# Designing a minibinder against a TetR/AcrR family repressor

The target is a TetR/AcrR family transcriptional repressor of the acrAB operon from Paraburkholderia, or possibly one domain of it.

Target sequence: MKRKLQGLATREKLLDSAECLFFERGVASTTLEDIARAGGMTRGAIYGHFTNKWSLVSALFERSELPLDAFTVCGAEAAIATIDALRVELERRLVDVLRIGRKRRLYSIALSTTEIDGDCTLPASMFRESALLAQYSIETTLVRIAKPPGTSEDLDYAFEATFIHACLTGDFRRSLIIPPPAGAEKLLAGKIVRKALSSWFIESPSLFAARGGLASEAGIRR

The site centres on a helical stretch of the target from T121 to V143, where L132, L133 and Y136 offer a largely nonpolar surface between the acidic E129 and E139. Beside it lie K147 and loop residues between S64 and G75.

Starting binder sequence: MMTLEEQIKEVRKEGKEFFKELKKEEKKRGASEETLKILERTFNQALDLHIEHEKKNGKDVDFKELKNMVNMFLKFFRKTVKRRE

Backbone model:
Amino acid sequence: MKRKLQGLATREKLLDSAECLFFERGVASTTLEDIARAGGMTRGAIYGHFTNKWSLVSALFERSELPLDAFTVCGAEAAIATIDALRVELERRLVDVLRIGRKRRLYSIALSTTEIDGDCTLPASMFRESALLAQYSIETTLVRIAKPPGTSEDLDYAFEATFIHACLTGDFRRSLIIPPPAGAEKLLAGKIVRKALSSWFIESPSLFAARGGLASEAGIRR
Amino acid sequence: MMTLEEQIKEVRKEGKEFFKELKKEEKKRGASEETLKILERTFNQALDLHIEHEKKNGKDVDFKELKNMVNMFLKFFRKTVKRRE
Repeated sequence: MKRKLQGLATREKLLDSAECLFFERGVASTTLEDIARAGGMTRGAIYGHFTNKWSLVSALFERSELPLDAFTVCGAEAAIATIDALRVELERRLVDVLRIGRKRRLYSIALSTTEIDGDCTLPASMFRESALLAQYSIETTLVRIAKPPGTSEDLDYAFEATFIHACLTGDFRRSLIIPPPAGAEKLLAGKIVRKALSSWFIESPSLFAARGGLASEAGIRR
Repeated sequence: MMTLEEQIKEVRKEGKEFFKELKKEEKKRGASEETLKILERTFNQALDLHIEHEKKNGKDVDFKELKNMVNMFLKFFRKTVKRRE
């Protein structure tokens, strides 16, 4: 009993240390020995829990129980019925990763897994899947908002979702290089999200010609 | 011992069966036919990317390990699609 409880606490401590070190130093620059030392353990002890660095990264992602891509809006989001509701949700999610915290650390670590080897590790595959699901969730939301049953409007919703996702992901990556001033996260997120959705508001009505009866100019352009 | 091509064919068969059940679940949850088409495209893209990455970098990978990785992918995919926030 006592040894089993120590083993569980040891594993969690290693994962906590790994999360911090991976974010601070990068996944490529962090060794299992570094993580063991930060957790107060021997090199042999960490290999008792994890066979290699990638199995540790996979365990870190599994522990989070969150979508690795921050911009996964739920697939059956009856509550996201308008472009403004989508803006609010995406802004919330962008703020969550712009602010110092676990979501920021995990998203940064997940992004970096595709940049180190650019290949076949399980963590990289998990993140690629998550990114596709984020794009799926945005696309189906746009279709639900803009294409009521029976319409003949033919927009490239997959491209629109990809563009929005690229804007938000790109802004997050910029924030890792140039962090927003403390307290400015919400204002900056709001500007980026509104710009990413600008073709879905009145600013670019020609891109969506089927949007006759434009929404109130005062409500959108402010 | 199965060839890599035979292993991939078996994994794709398992993926088809998995998606068939997922589609039924999402249809019961009220997903439109258009949403189901987009979900199918997304699932096929995700599975293809996963398999292609394993092929390029894991051509010596044991079939059991390939199958375990794909099963982990399927579990994660279902959990994420069904997520309510």

This 85-residue minibinder lays helix 2 along the helical stretch, while helix 3 meets target E129 and L133. All structures and binding outcomes described here come from computation, not measurement. Each mutant is compared with the parent sequence, meaning the best design so far, and mutations always refer to the binder.

## R41A/H50N/N57Y

What happens when helix 2 trades an arginine, a histidine and an asparagine for alanine, asparagine and tyrosine?

Result: The predicted effect is negative, and the parent sequence stays. R41A removes a salt bridge to target E139, and N50 only grazes target S125, where histidine packed. Y57 adds target G118 to its contact with C120, and binder R84 pairs with target E77, but binder H53 loses its hydrogen bond to target R128. The losses apparently outweigh the gains.

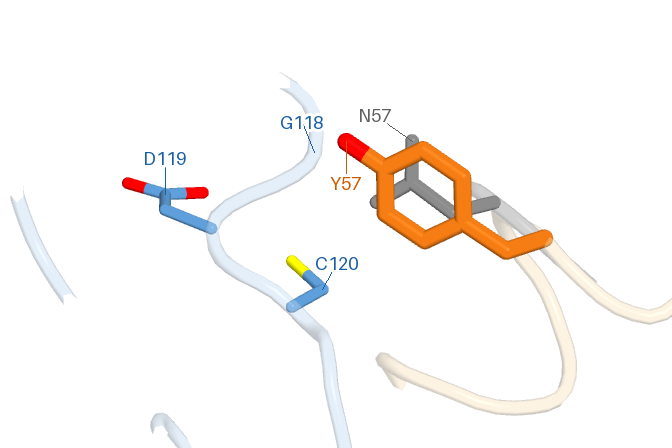
N57Y beside target G118, D119 and C120, with the old side chain in gray, the new one in orange and target residues in blue. Here and below, any dashes link polar atoms that lie close in one sampled model; only those that persist from model to model count as bonds in the text.

## Q45M/F73R/R84V

How does the binder fare with methionine in helix 2, plus arginine and valine in helix 3?

Result: This mutant outperforms the parent sequence in silico and takes its place. V84 rests against target Y136 and S137, whereas arginine had no lasting partner. R73 turns packing against target E129 into a salt bridge and also touches target M126, while M45 keeps the contact with target L132. Either the nonpolar packing or the charge pair could explain the gain.

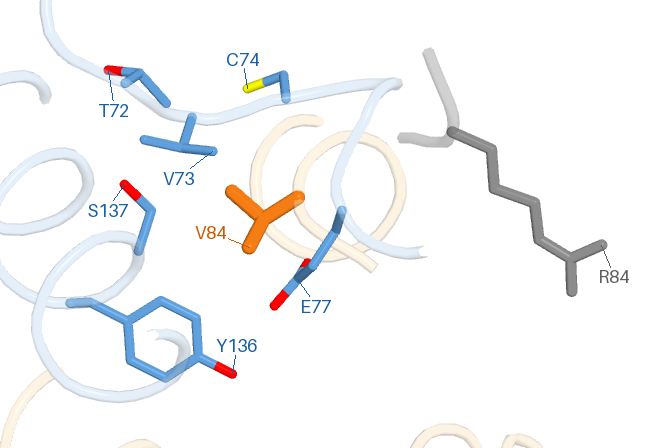
R84V near target Y136, S137 and T72 to C74, with the old binder laid onto the new pose.

## L39I/R41V/R83V

What comes of placing beta-branched side chains at two positions in helix 2 and one in helix 3?

Result: The combination is predicted to be very harmful and is dropped. The mutant cannot be placed reliably on the target. In the parent sequence, L39 lies against target Y136, R41 pairs with target E139, and R83 meets target C74 and G75. Valine cannot form that salt bridge, and beta branching tends to destabilize helices, so both factors may contribute.

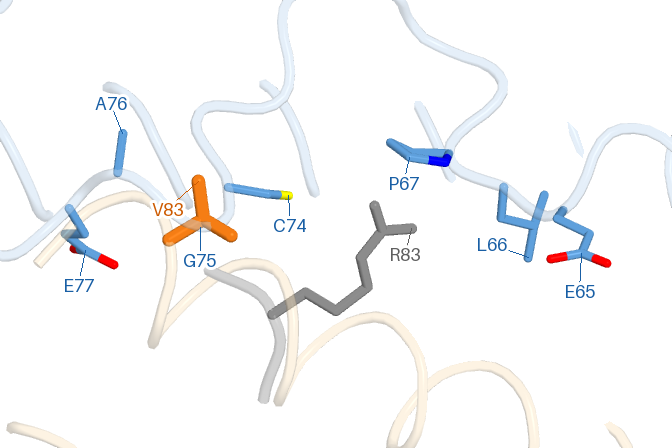
R83V among target E65 to P67 and C74 to E77, with the mutant laid onto the parent sequence's pose.

## H50Y/K75R/E85R

How do a tyrosine in helix 2 and arginines in helix 3 and the tail affect the design?

Result: The mutant underperforms badly in silico, so the parent sequence stands. H50 packed against target E129 and hydrogen-bonded to it, but the larger Y50 finds no steady partner. Binder positions 75 and 85 hold no contact before or after. Binder E34 and T35 also leave target V143 and T140, suggesting a disturbance along helix 2.

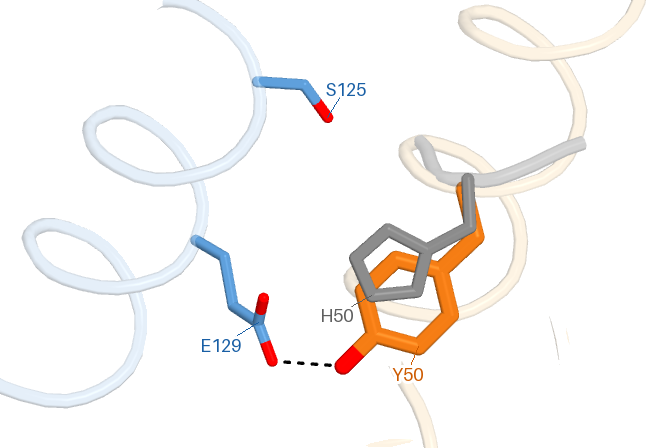
H50Y with target S125 and E129.

## E34K/R83Q/E85R

What follows from reversing charges in helix 2 and the tail while putting glutamine in helix 3?

Result: The predicted effect is strongly negative, and nothing is kept. Binder E34 had touched target V143, R83 had met target C74 and G75, and E85 had no regular contact. No dependable arrangement emerges for the mutant, so its contacts are unknown. Repulsion between the new lysine and nearby target K147 is one possible cause.

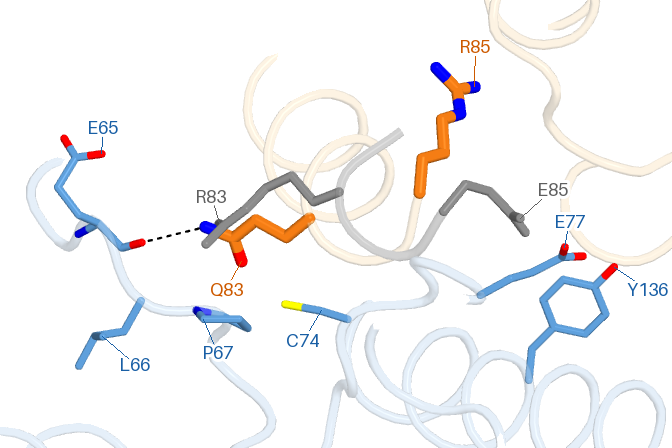
R83Q/E85R with target E65 to P67, C74, E77 and Y136.

## I38N/L39M/H50L

How does helix 2 respond when its polar and nonpolar side chains are redistributed?

Result: These mutations are predicted to be highly harmful and are set aside. The complex is too uncertain to show new contacts. Binder I38 had covered target Y136, E139 and T140, with L39 also against Y136, and polar asparagine probably suits that patch poorly. Leucine also cannot reproduce the hydrogen bond from binder H50 to target E129.

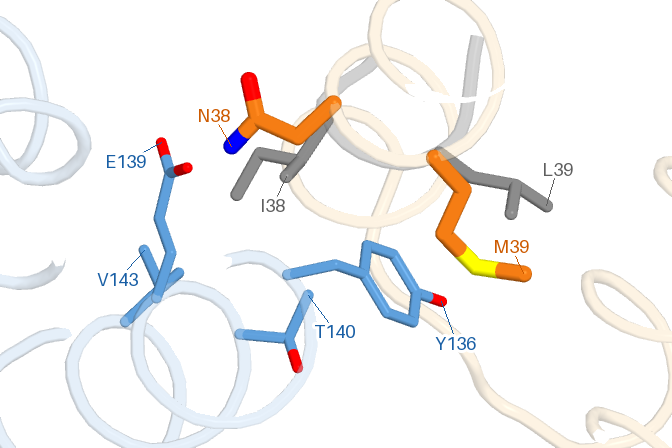
I38N/L39M near target Y136, E139, T140 and V143, with the mutant laid onto the parent sequence's pose.

## E34I/F76I/E85H

What do isoleucines in helices 2 and 3 do alongside a terminal histidine?

Result: The mutant underperforms by a wide margin in silico and is not retained. I34 still touches target V143, I76 gains contact with target L66 and P67, and H85 brushes target A78 and A79. However, the binder shifts, separating its H50 from target E129 and its H53 from target S125. The new contacts seem to come at the expense of existing ones.

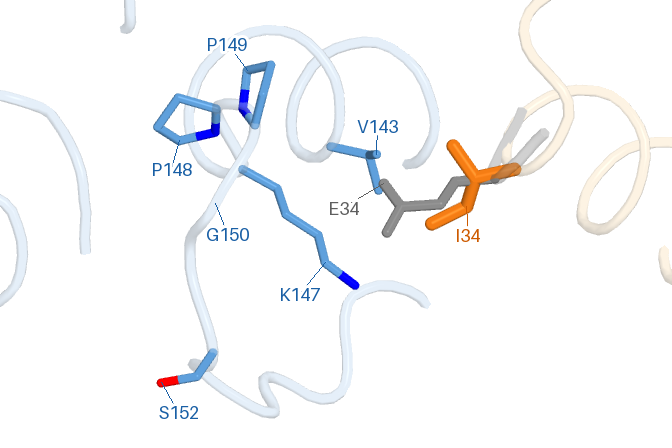
E34I beside target V143 and K147 to G150.

## R83Q/V84I/E85R

What happens when the binder's three C-terminal residues change together?

Result: The predicted effect is positive, and this becomes the parent sequence. The larger I84 keeps target Y136 and S137 and also reaches T72 and L133, while its backbone hydrogen-bonds to target G75 and A76. Q83 gives up target C74 but retains the backbone bond to G75. R85, at a previously unengaged position, forms backbone bonds to target A76 and E77 and a salt bridge with E77.

R83Q/E85R fared poorly alongside E34K, which suggests that isoleucine helps, that lysine hurts, or both.

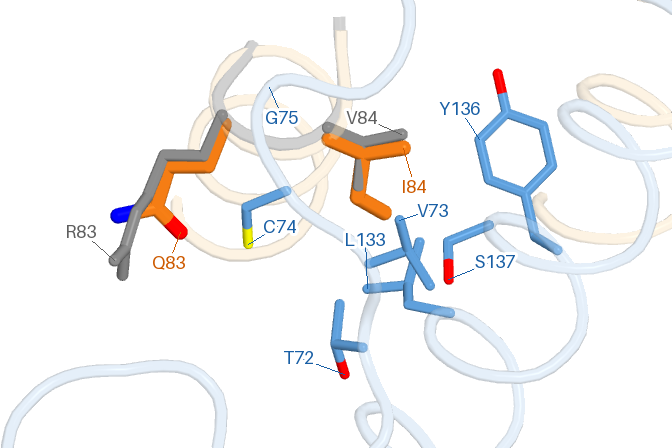
V84I/R83Q with target T72 to G75, L133, Y136 and S137.

## M45Q/E54I/R73F

How does restoring two starting residues, together with a new isoleucine in helix 2, turn out?

Result: The set is predicted to be helpful and is carried forward as the parent sequence. Q45 touches target L132 as methionine did. F73 exchanges the salt bridge to target E129 and contact with M126 for packing against target S125 and E129. Binder T42 gains target L133, and binder F76 gains target L68 and M126, although contacts with target C120 and R128 are lost. I54, like the glutamate before it, has no steady target contact, so any contribution from it is probably indirect.

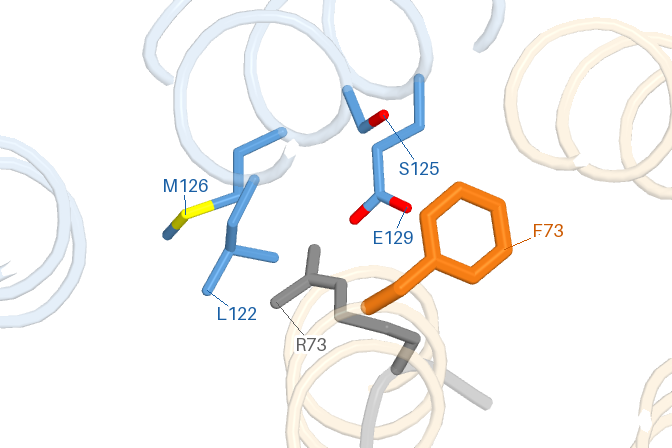
R73F among target L122, S125, M126 and E129.

## T35Y/A46F/T80W

What if three small side chains in helices 2 and 3 become aromatic?

Result: A large negative effect is predicted, leaving the parent sequence unchanged. Each ring keeps its predecessor's partner: target Y136, E129 and L133, respectively. Y35 adds a hydrogen bond to target Y136, and W80 reaches target L66 and P67. Yet the binder moves, breaking its E34 salt bridge to target K147 and its T42 contact with target L133. The added bulk may prevent the helices from seating as before.

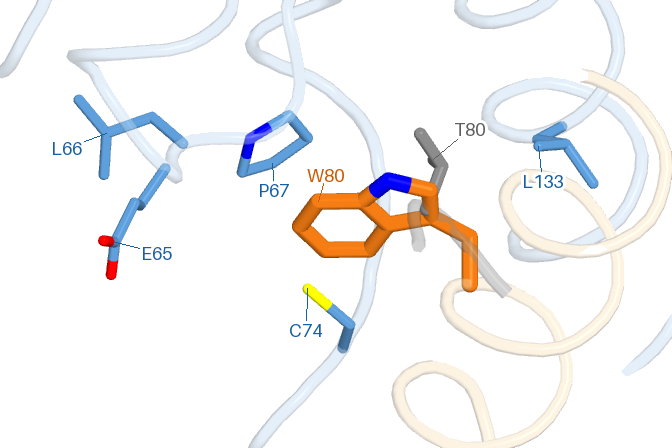
T80W with target E65 to P67, C74 and L133.

## H53I/F73V/K79H

What is the effect of isoleucine in helix 2 with valine and histidine in helix 3?

Result: The mutations are predicted to be harmless but bring no clear gain, so the parent sequence remains. I53 contacts target C120 and R128 instead of T121. V73 only skims the target residues that phenylalanine packed against, and H79 lacks lysine's hydrogen bonds to the target backbone at E62 and S64. Those contacts may be dispensable, or I53 may compensate.

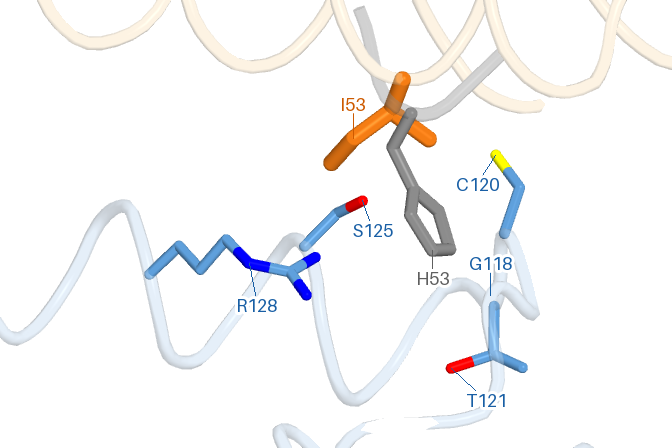
H53I near target C120, T121, S125 and R128.

## N57I/V81A/R85I

How does the design respond to isoleucines in helix 2 and the tail, with alanine in helix 3?

Result: It underperforms in silico, and the mutations are discarded. The shorter A81 scarcely reaches target L133, and binder I84 loses its backbone bond to target G75. I85 packs against target E77, which arginine only brushed in this parent sequence, while binder position 57 remains marginal. A looser fit at the end of helix 3 is a plausible cause.

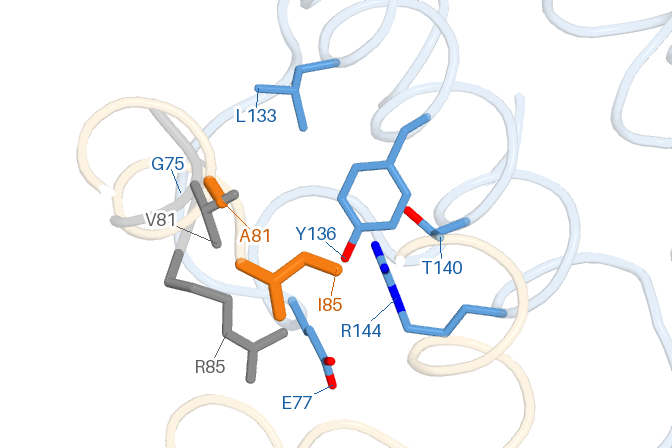
R85I/V81A with target G75, E77, L133 and Y136.

## E34K/F77M/T80Y

What does a charge reversal in helix 2 do alongside methionine and tyrosine in helix 3?

Result: This set is predicted to be severely harmful and goes no further. K34 still touches target V143 but loses the salt bridge to K147. M77 keeps none of phenylalanine's contacts with target E129 and L133, and Y80 leaves target L133 for E65, L66 and P67. Binder T42 also parts from target L133, so uncovering that leucine may compound the lost charge pair.

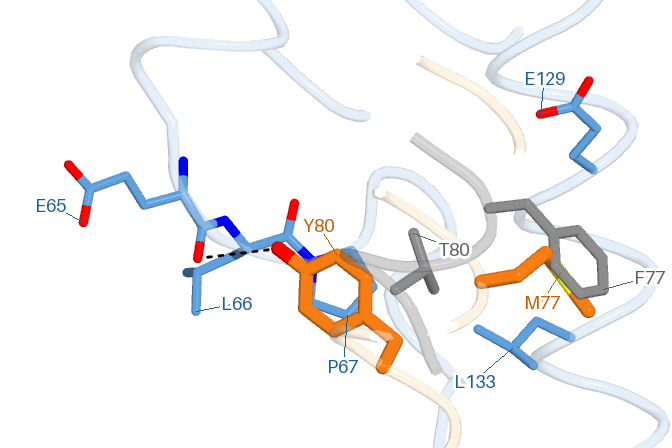
T80Y/F77M with target E65 to P67, E129 and L133.

## L39D/Q45M/A46L

How does helix 2 fare with an aspartate and two new nonpolar side chains?

Result: The mutant greatly underperforms the parent sequence in silico and is dropped. D39 stays against target Y136 and adds a hydrogen bond, while M45 remains on target L132. L46 extends beyond target E129 to L132 and L133, but the binder shifts and its T42 loses both leucines. Crowding by L46 or the cost of partly burying aspartate could be responsible.

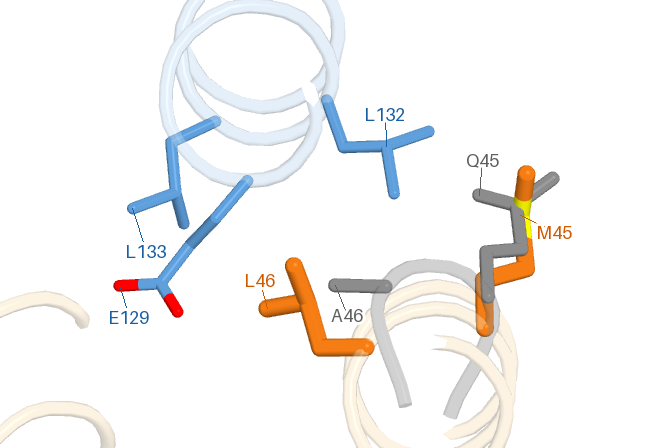
A46L/Q45M beside target E129, L132 and L133.

## L39R/L49P/F76I

What comes of arginine and proline in helix 2, combined with isoleucine in helix 3?

Result: The predicted effect is sharply negative, and the parent sequence is kept. R39 adds a hydrogen bond to its contact with target Y136. I76 loses target L68 and only grazes M126 and E129, all of which phenylalanine covered. P49 gives up only faint contacts with target R128 and L132, but proline lacks a backbone hydrogen-bond donor and may distort the helix.

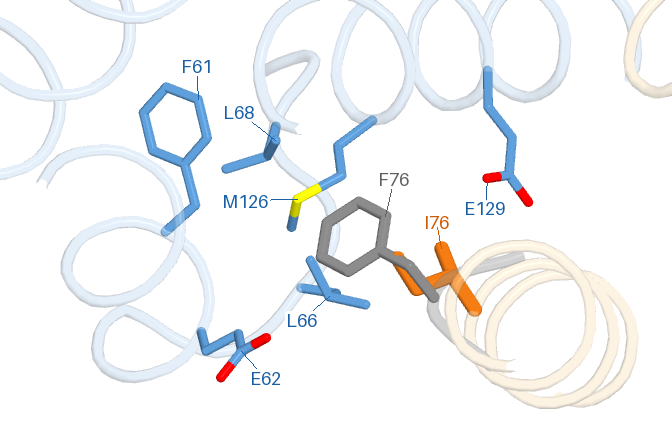
F76I among target F61, L66, L68, M126 and E129.

## I38L/Q45Y/T80Y

What happens when an isoleucine becomes leucine and helices 2 and 3 each receive a tyrosine?

Result: The mutant underperforms heavily in silico and is not adopted. L38 keeps target Y136, E139 and T140, Y45 keeps target L132, and Y80 adds target S130 to L133. These local contacts do not explain the drop. The cause may lie elsewhere, as binder T42 loses target L133 and binder F76 trades target L68 and E129 for E62.

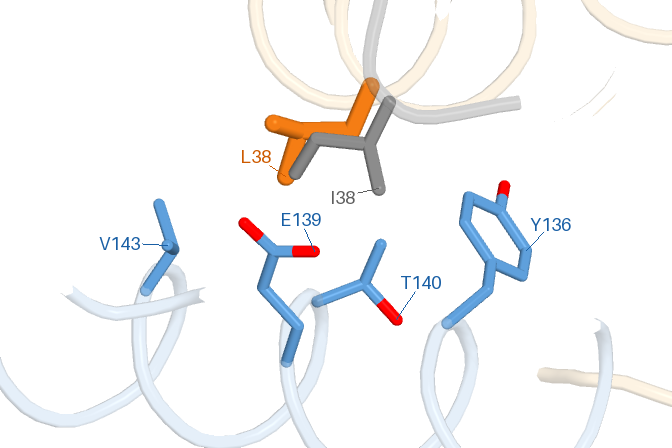
I38L with target Y136, E139, T140 and V143.

## The best design: E54I/R83Q/R84I/E85R

The best design is the parent sequence established by M45Q/E54I/R73F. With binder positions 45 and 73 restored, it differs from the start by E54I/R83Q/R84I/E85R. It far outperforms the start in silico, and its interface is predicted with confidence.

Final binder sequence: MMTLEEQIKEVRKEGKEFFKELKKEEKKRGASEETLKILERTFNQALDLHIEHIKKNGKDVDFKELKNMVNMFLKFFRKTVKQIR

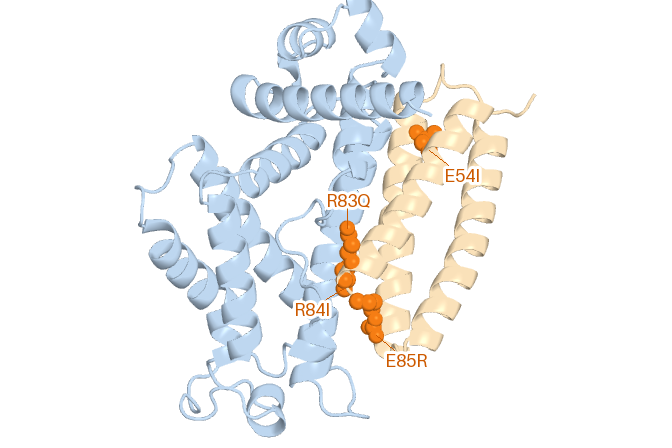
The whole final complex, with the target in pale blue, the binder in pale orange and side chains that differ from the start as orange spheres.

## What this target wants from a binder

Because every mutant combines mutations, preferences at single positions are inferences. The predictions favor close, mostly nonpolar coverage of target L132, L133 and Y136. On binder helix 2, that means aliphatic I38 and L39 with small T35, T42 and A46. Around them, acidic E34 and basic R41 complement target K147 and E139, and binder H50 supplies a hydrogen bond to target S125 or E129.

On helix 3, the predictions favor aromatic F76 against target L68 and M126, aromatic F77 against target E129 and L133, and compact T80 and V81 on that same leucine. A branched nonpolar residue at binder position 84 reaches target Y136, with isoleucine also covering target T72 and L133 and bonding through its backbone to target G75. Binder positions 53, 73 and 79 appear more tolerant.

The predictions disfavor combinations that put bulky side chains at binder positions 46 or 80, polar or charged ones at 38 or 39, lysine at 34, or proline within helix 2. They generally favor new contacts that leave the central packing intact.